# Interface edits in a minibinder against a DUF402 protein

The target was a DUF402 domain-containing protein from unclassified Chloroflexota, possibly a single domain of it: MQSSEEFTVHKLDFQGHEVWRYAGRVLARHASSLTLEAVFDHDDEEFFGLRLQRGDRFVETYYIDRWYNVFAIYDGEQGGLKGWYCNIARPARIEANDLFAEDLALDLIVDRRGKWWVADEAEFEALPITKDDRRRASEALTELQRLASARAGPFSAQA

The starting binder had 65 residues: QKKRIRLTEEEIEQMLAGDAGFLDRAAKKRGLTLDEFLDRLSAKDRFDVLQFISQQNRKKKEKEQ

The two are predicted to dock like this:
């Protein structure tokens, strides 16, 4: 039991407009990343090959220098890793106990075995973002896919 | 290929305000059941909506104590 410190996560669209917000408990801080815990009380849902269940824990790592964040999803009853949900977003900004991330639509879902699915490609293609933003987002997705296939970086952890 | 549904600006405002009835209204407006609506949302919006539902469920449990 490390800390009761909380952050408010502000999920923003590509224009910087807030679309959702939630609280996360701090698990770890590093120079360029922040890891939060959130617990969800969801009905059972299939989510691109992952089964999300009541009580599942989301261990969410945000980066201030990478164009993605990675949520590791753990079974709420057994504690075992289920997989990962990754968002392509501009690097997070941290101000006091607030974290802001501008989502760029693309998501990567990864199961325990490293198989992945890309979500919302059509939405991403339609975004009126700059060429530089598009390049960085595409490079970030490619890097996540490479890491997932290799069980490396954020995907090397086990429950 | 199914066309994905996005939440409107008004629906996002309702969700942020904690409006417990917003999802049923959003589904009804489109002629869908709640389950059909959730299935057709973009991955991003679906994830946010699932968090919203979780928060509503927790509020109900606290109220029933």
């Amino acid at each position: 039991m490390q800390s009761s410190e909380e952050f408010t996560v502000h999920k923003l669209d590509f224009q910087g407009h807030e679309v959702w917000r939630y609280a996360g408990r701090v698990l770890a801080r590093h120079a360029s990343s922040l890891t939060l815990e959130a617990v969800f009380d969801h009905d059972d849902e299939e989510f691109f090959g992952l089964r999300l269940q009541r009580g599942d824990r989301f261990v969410e790592t945000y980066y201030i220098d990478r164009w993605y964040n990675v949520f590791a999803i753990y079974d709420g009853e057994q504690g075992g890793l289920k997989g990962w949900y990754c968002n392509i977003a501009r690097p997070a900004r941290i101000e006091a106990n607030d974290l802001f991330a501008e989502d760029l639509a693309l998501d990567l879902i990864v199961d325990r075995r490293g198989k992945w699915w890309v979500a919302d490609e059509a939405e991403f293609e339609a975004l009126p973002i700059t060429k530089d933003d598009r390049r960085r987002a595409s490079e970030a997705l490619t890097e996540l896919q490479r890491l997932a296939s290799a069980r490396a970086g954020p995907f090397s952890a086990q429950a | 290929q199914k066309k994905r549904i996005r939440l409107t600006e008004e629906e996002i405002e309702q969700m942020l305000a904690g409006d417990a009835g917003f999802l049923d209204r959003a589904a009804k407006k489109r002629g869908l059941t709640l389950d059909e609506f959730l299935d057709r949302l973009s991955a991003k919006d679906r994830f946010d909506v699932l968090q919203f539902i979780s928060q509503q469920n927790r509020k109900k449990k606290e109220k029933e104590q």

The site lay mostly on the target's strands and combined an aromatic cluster (Phe47, Phe58, Phe71, Tyr85), a patch around Trp20, and acidic residues including Asp41, Glu45, Asp103, Asp120 and Glu123. Binder helix 4 made most of the contacts, while helix 1 rested against target Val19 and Trp20. All structures and binding changes were computed, not measured in the lab. Each design was compared with its parent sequence, the best binder up to that point.

## Helix 4 along the target's strands

Design 1 combined A43L, Q55E and R58D, which loosened the binder's predicted hold. In the parent sequence, Ala43 lay against target Phe48, Gln55 lay against target Trp20, and Arg58 grazed target Val39 and Asp41. The variant could not be placed reliably. Added bulk or new negative charge near an acidic surface may have been responsible.

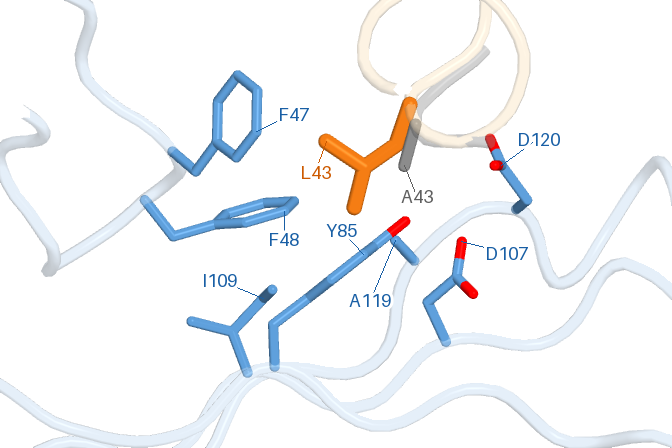
A43L is shown near target Phe47, Phe48 and Asp120, with the old side chain gray, the new one orange and target residues blue. Here and below, any dashes link polar atoms that lie close in one sampled model; the text follows the consensus of the predictions, so the two can differ.

Design 2, the D48S variant, was predicted to be an equivalent binder. Asp48 in helix 4 had formed a salt bridge with target Lys11. Serine replaced this with a hydrogen bond and still touched target Trp20, while binder Arg6 gained a salt bridge to target Glu123. The charge at position 48 thus seemed dispensable, but the edit was not kept.

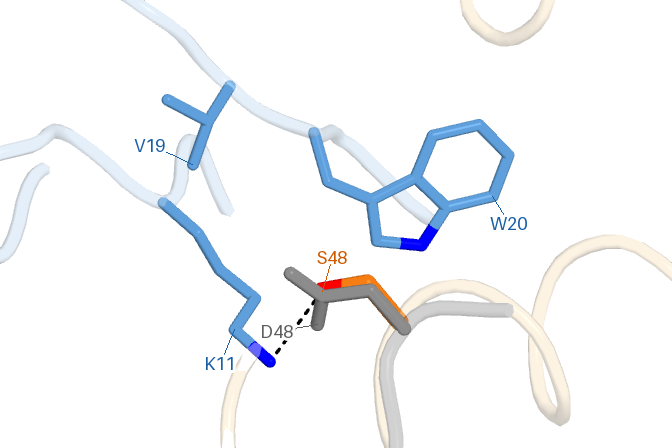
D48S is shown with target Lys11, Val19 and Trp20.

In design 3, A43L alone weakened predicted binding. Leucine kept the backbone hydrogen bond to target Asp120 but traded target Phe48 for Phe47, Tyr85, Asp107 and Ala119. Binder Arg46 lost its hydrogen bond to the backbone of target Glu46, suggesting that the larger side chain disturbed the seating of the helix despite its broader contacts.

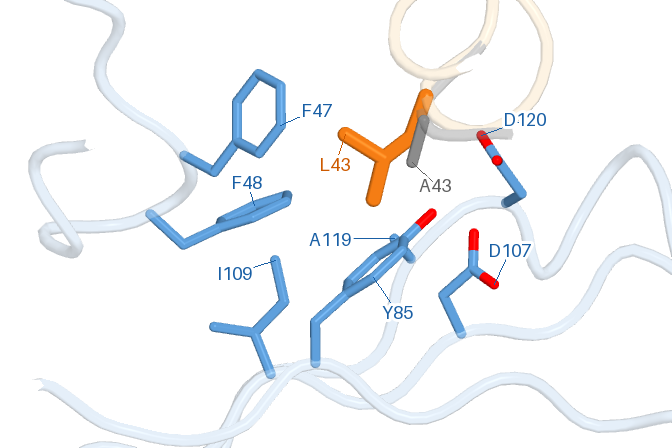
A43L is shown with target Phe47, Tyr85, Asp107 and Ala119.

In design 4, S54Y left the modelled hold far looser. Ser54 in helix 4 had sat against target Asp41 and hydrogen-bonded to its backbone. No dependable complex emerged with tyrosine, whose ring probably could not fit such a close approach.

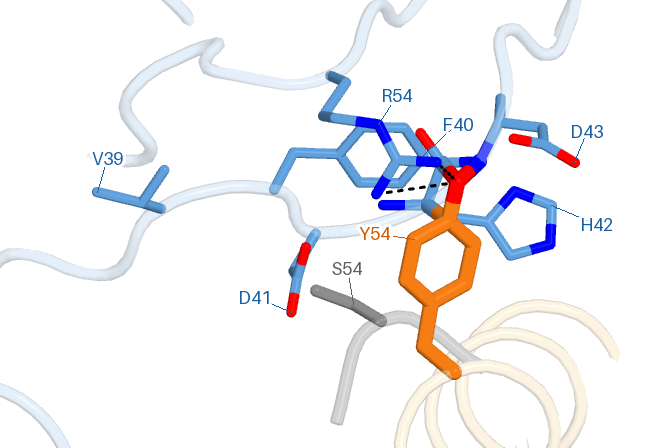
S54Y is shown beside target Val39, Phe40, Asp41 and His42.

Design 5 paired Q51Y with K61R in helix 4, and the computed verdict was an equivalent binder. Tyr51 gave up glutamine's hydrogen bond to target Trp20, formed one to target Glu60, and reached target Ala38 and Phe58. Arg61 preserved lysine's salt bridge to target Asp41. Gains and losses may have cancelled, and the parent sequence stood.

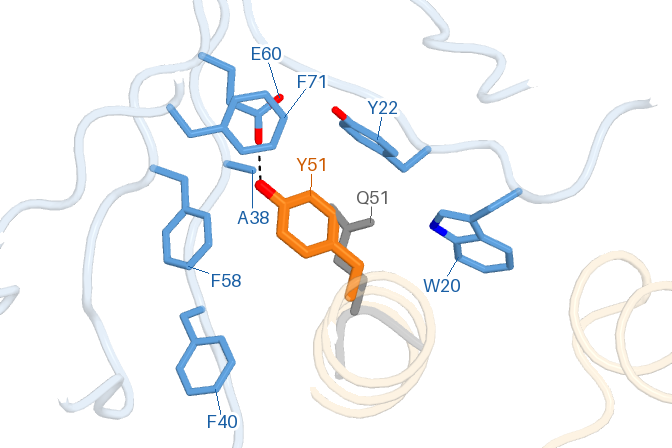
Q51Y is shown among target Trp20, Tyr22, Phe58 and Glu60.

## The binder loops and the aromatic cluster

In design 6, R6K and S42T improved predicted binding and were carried forward. Both loop positions had only brushed target Glu123. Lys6 remained marginal, whereas Thr42, with its extra methyl group, settled against that glutamate. This packing may have helped, although neither edit was tested alone.

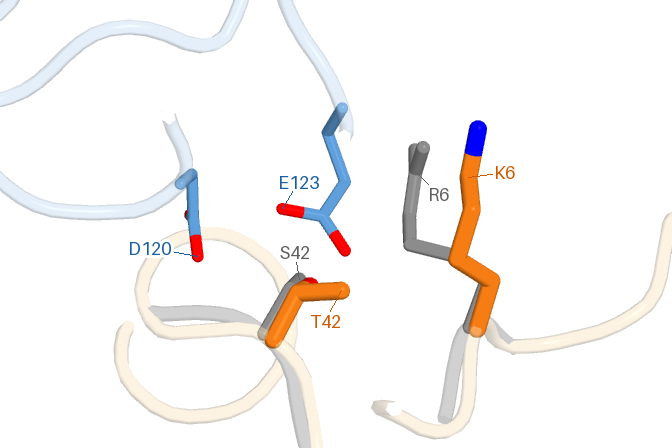
S42T and R6K are shown with target Asp120 and Glu123.

Design 7 introduced F47H, Q51R and K61R, leaving the predicted hold far looser. Binder Phe47 had nestled in the aromatic cluster, and Gln51 had hydrogen-bonded to target Trp20. The variant had no reliable placement. Since K61R was tolerated in design 5, the likelier cause was a more polar ring or a new charge beside the target's aromatic residues.

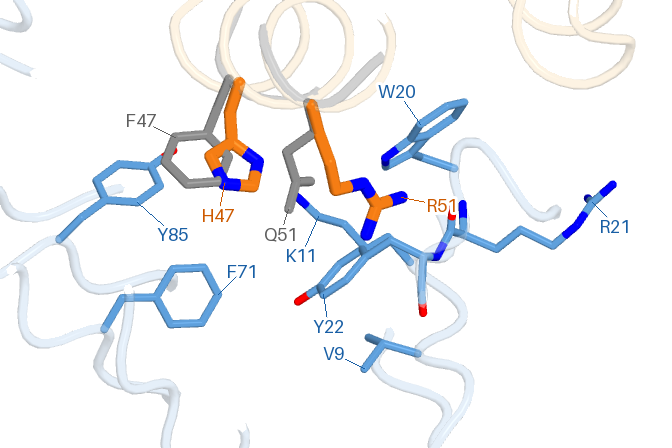
F47H and Q51R are overlaid on the parent's pose near target Trp20, Tyr22, Phe71 and Tyr85.

Design 8, carrying T42L, A43E and S54N, was predicted to be an impaired binder. Leu42 added contact with target Asp120, and Asn54 kept serine's hydrogen bond to the target Asp41 backbone. Glu43 brought a carboxylate against target Phe47, Phe48 and Ala119, probably a poor setting for a charge. Binder Lys44 also lost its bonds to target Asp103 and Asn87, but no single edit could be blamed.

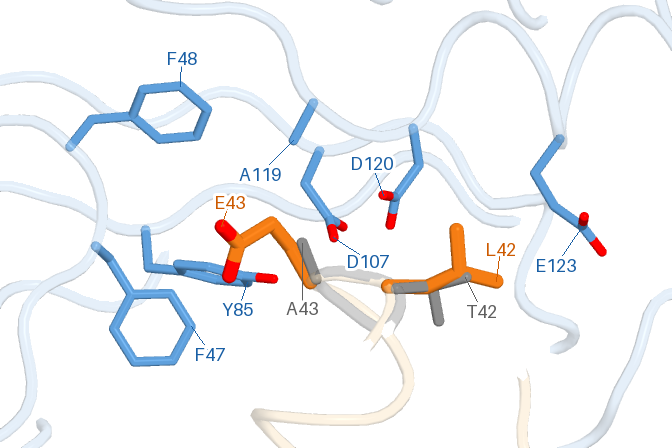
A43E and T42L are shown with target Phe47, Phe48, Asp120 and Glu123.

In design 9, F47M improved predicted binding and was retained. Methionine kept the contacts with target Phe47, Phe58 and Tyr85 but not Phe71, and binder Lys44 lost its salt bridge to target Asp103. The contacts alone did not explain the gain. A flexible hydrophobic chain may have fitted the cluster better than a rigid ring.

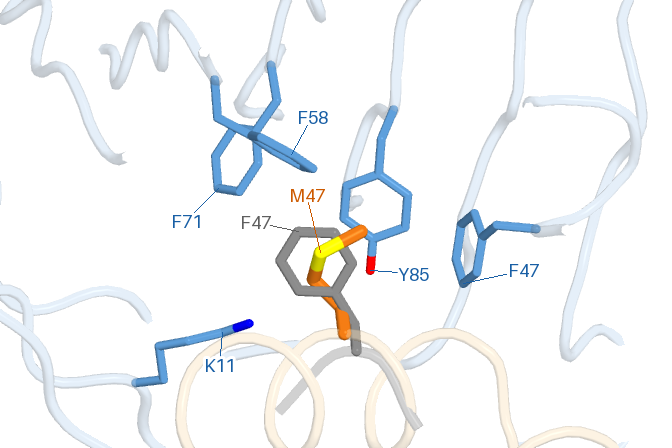
F47M is shown among target Phe47, Phe58, Phe71 and Tyr85.

Design 10 combined I12Y, A43K and I53P, which made the computed hold far looser. Ile12 in helix 1 had touched target Val19, Ala43 target Phe48 and Asp107, and Ile53 target His42. No trustworthy arrangement was found for the variant. Proline lacks the backbone NH that stabilizes a helix and may have distorted helix 4, while lysine may have crowded position 43.

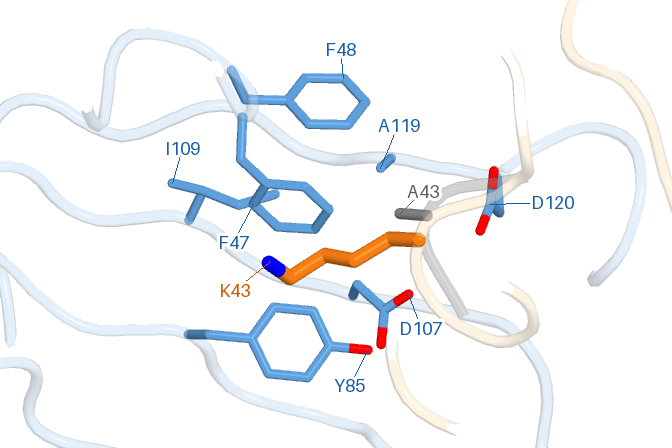
A43K is overlaid on the parent's pose near target Phe48, Asp107 and Asp120.

## The acidic residues and the Trp20 patch

Design 11, the R46Q variant, was predicted to be an improved binder and became the parent sequence. Glutamine gave up arginine's salt bridge to target Glu45 but kept the hydrogen bond to the target Glu46 backbone and the packing against target Phe47. Binder Met47 now reached target Phe71. The salt bridge was apparently unnecessary, and the shorter side chain may have let helix 4 settle better.

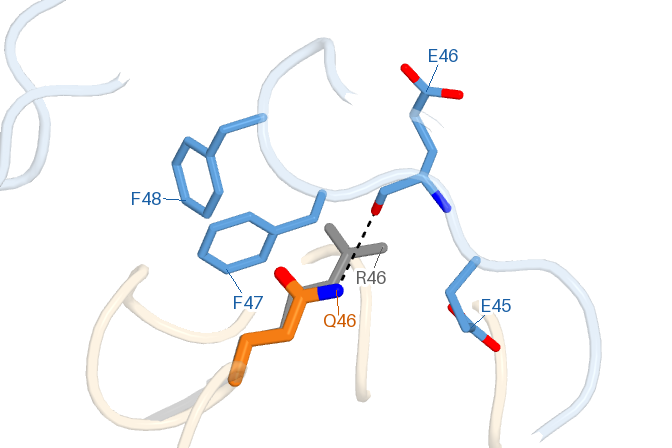
R46Q is shown with target Glu45, Glu46 and Phe47.

In design 12, D48P, S54Q and R58W greatly weakened predicted binding. Pro48 lost aspartate's salt bridge to target Lys11, and Gln54 lost serine's hydrogen bond to the target Asp41 backbone, although Trp58 gained one to Asp41. Because D48S had removed the same salt bridge harmlessly, helix strain from proline or the change at position 54 seemed the likelier cause.

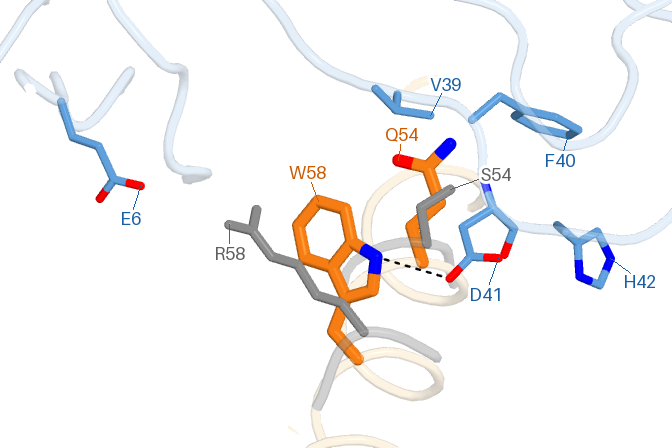
S54Q and R58W are shown beside target Val39, Phe40 and Asp41.

In design 13, L16H, L41E and A43M left the expected hold far looser. Leu16 in helix 1 had covered target Val19, Trp20 and Arg21, and loop residue Leu41 had skimmed target Phe48. The edits made both positions more polar and enlarged Ala43 beside target Phe47. Any of these could have hurt, and the modelled complex was too uncertain to interpret.

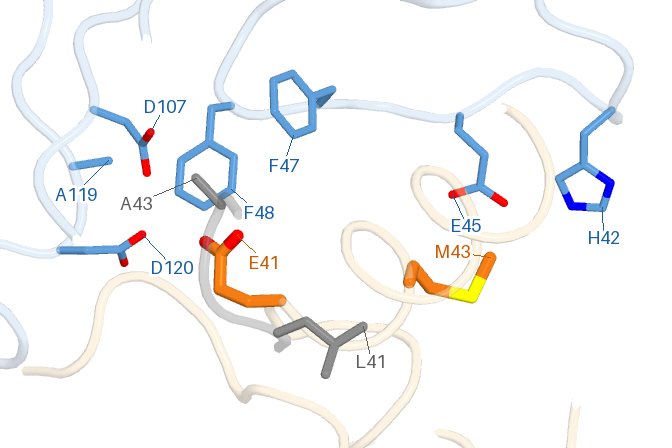
A43M and L41E are overlaid on the parent's pose near target Glu45, Phe47 and Phe48.

Design 14 carried M15L, A43L and K44R, and the computed verdict was a severely impaired binder. Leu15 kept methionine's contact with target Trp20, and Arg44 formed a salt bridge with target Asp103, which lysine had merely touched. Leu43 again left target Phe48 for contacts including Tyr85 and Ala119. Its cost in design 3 made it the leading suspect.

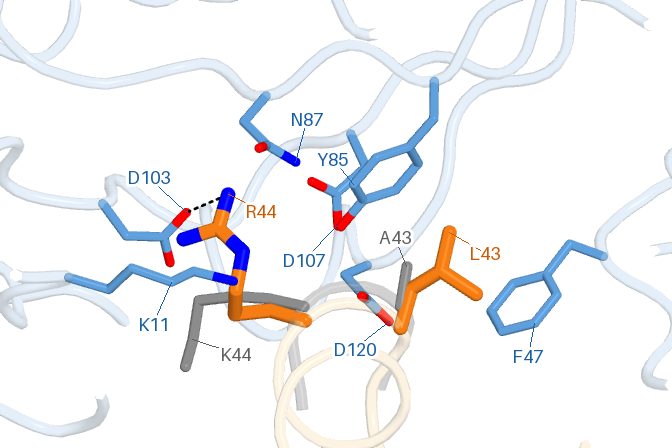
A43L and K44R are shown with target Phe47, Tyr85, Asp103 and Asp107.

In design 15, K44R, D48Y and I53L improved predicted binding, and all were kept. Arg44 formed salt bridges with target Asp103 and Glu123, a role suited to its broad charged group. Tyr48 lost the salt bridge to target Lys11 but lay across Lys11, Val19 and Trp20, while Leu53 preserved contact with target His42. Binder Ser54 also gained a hydrogen bond to the target Val39 backbone. The benefit could not be apportioned among the edits.

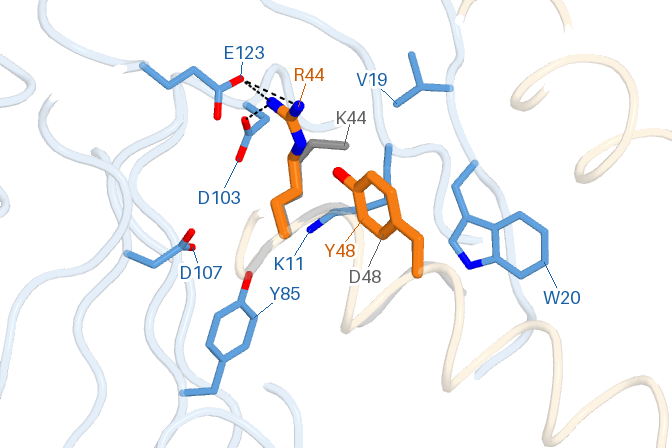
K44R and D48Y are shown with target Lys11, Trp20, Asp103 and Glu123.

## Helix 4 and its flanking contacts

Design 16 combined R4L, L16V and L41F, leaving the predicted hold far looser. Loop positions 4 and 41 both lost touch with target Phe48. The shorter Val16 only grazed target Glu18 and Arg21, where leucine had covered Val19, Trp20 and Arg21. Loss of this helix 1 packing was a plausible cause, though it was not isolated.

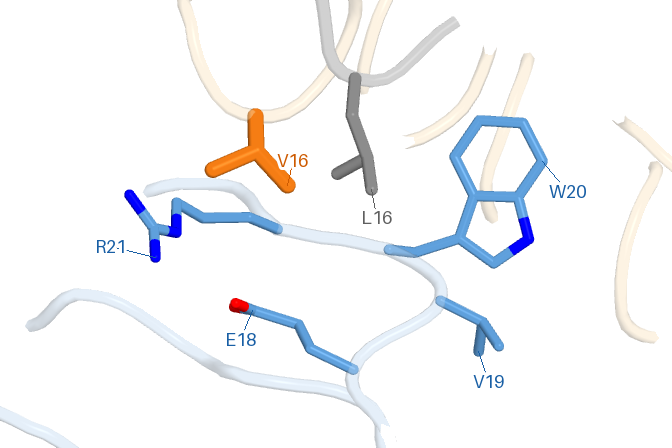
L16V is shown with target Glu18, Val19, Trp20 and Arg21.

Design 17, the S54W variant, was predicted to be an impaired binder. Tryptophan lay against target Ala38, Phe40 and Asp41 but forfeited serine's hydrogen bonds to the backbone of target Val39 and Asp41. Binder Leu50 and Asn57 also lost packing. As with tyrosine, a large ring seemed a poor substitute for a small hydrogen-bonding side chain.

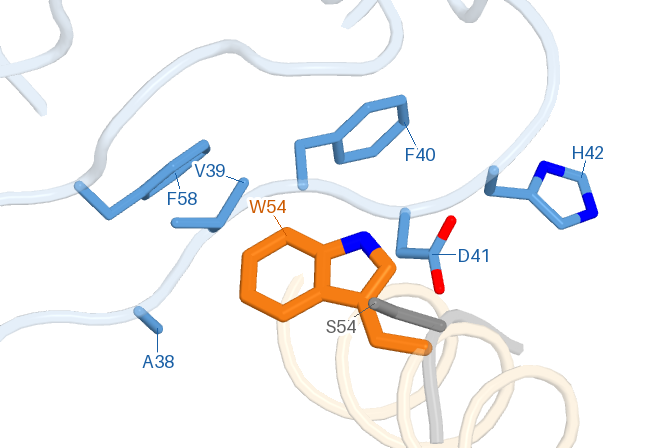
S54W is shown beside target Ala38, Val39, Phe40 and Asp41.

In design 18, R44K, M47T and K61M greatly weakened predicted binding, and the variant could not be positioned with confidence. Threonine is short, polar and unfavorable in helices, so it may have underfilled the aromatic cluster. Met61 could not keep the salt bridge to target Asp41, and Lys44 may not have spanned target Asp103 and Glu123 as arginine had.

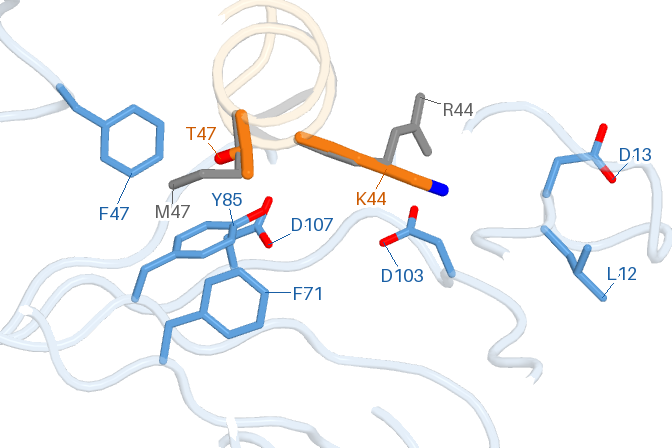
M47T and R44K are overlaid on the parent's pose near target Phe47, Phe71, Tyr85 and Asp103.

In design 19, R4P left the predicted hold about as it was, and the edit was not adopted. Loop residue Arg4 had rested on target Phe48, whereas proline only brushed target Asp120. The arginine contact apparently contributed little, hinting that the loss in design 16 arose mainly at its other positions.

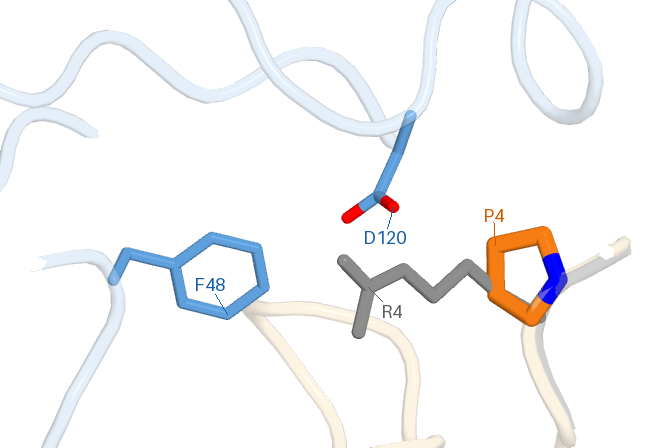
R4P is shown with target Phe48 and Asp120.

## The whole interface

The best sequence overall came from design 15: QKKRIKLTEEEIEQMLAGDAGFLDRAAKKRGLTLDEFLDRLTARDQMYVLQFLSQQNRKKKEKEQ

It carried R6K, S42T, K44R, R46Q, F47M, D48Y and I53L. Its interface was modelled with confidence, and it was predicted to bind far better than the starting sequence.

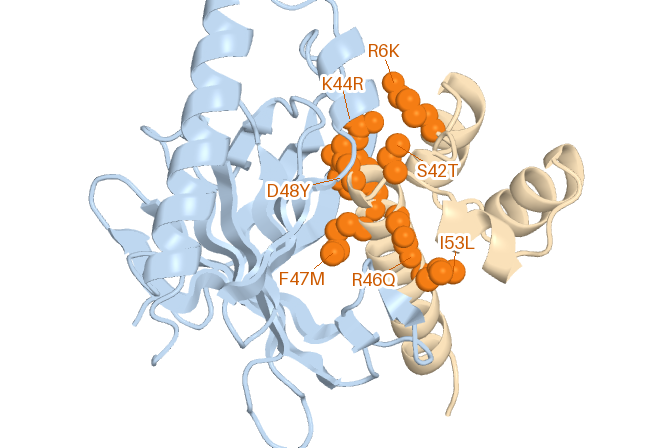
The final complex is shown with the target pale blue, the binder pale orange and side chains that differ from the start as orange spheres.

The predictions favored a binder that laid a helix across the site, with a hydrophobic side chain at position 47 in the target's aromatic cluster, where methionine outperformed phenylalanine. They also favored small residues on either side: alanine at 43, and serine at 54 to bond with the target backbone. At position 46, neutral glutamine was preferred to arginine despite the lost salt bridge.

In the best model, binder Ile12, Met15, Leu16, Tyr48 and Phe52 covered the target's Val19 and Trp20 patch with nonpolar surface, and Gln51 supplied a hydrogen bond there. Basic residues at binder positions 6, 44 and 61 paired with target acids. Most of these roles were inferred from contacts or combined edits, and so were less certain.

The predictions argued against larger side chains at 43 or 54, even when they touched more of the target. More tentatively, they disfavored polar residues at 47, shorter or more polar residues at 16, and proline within helix 4.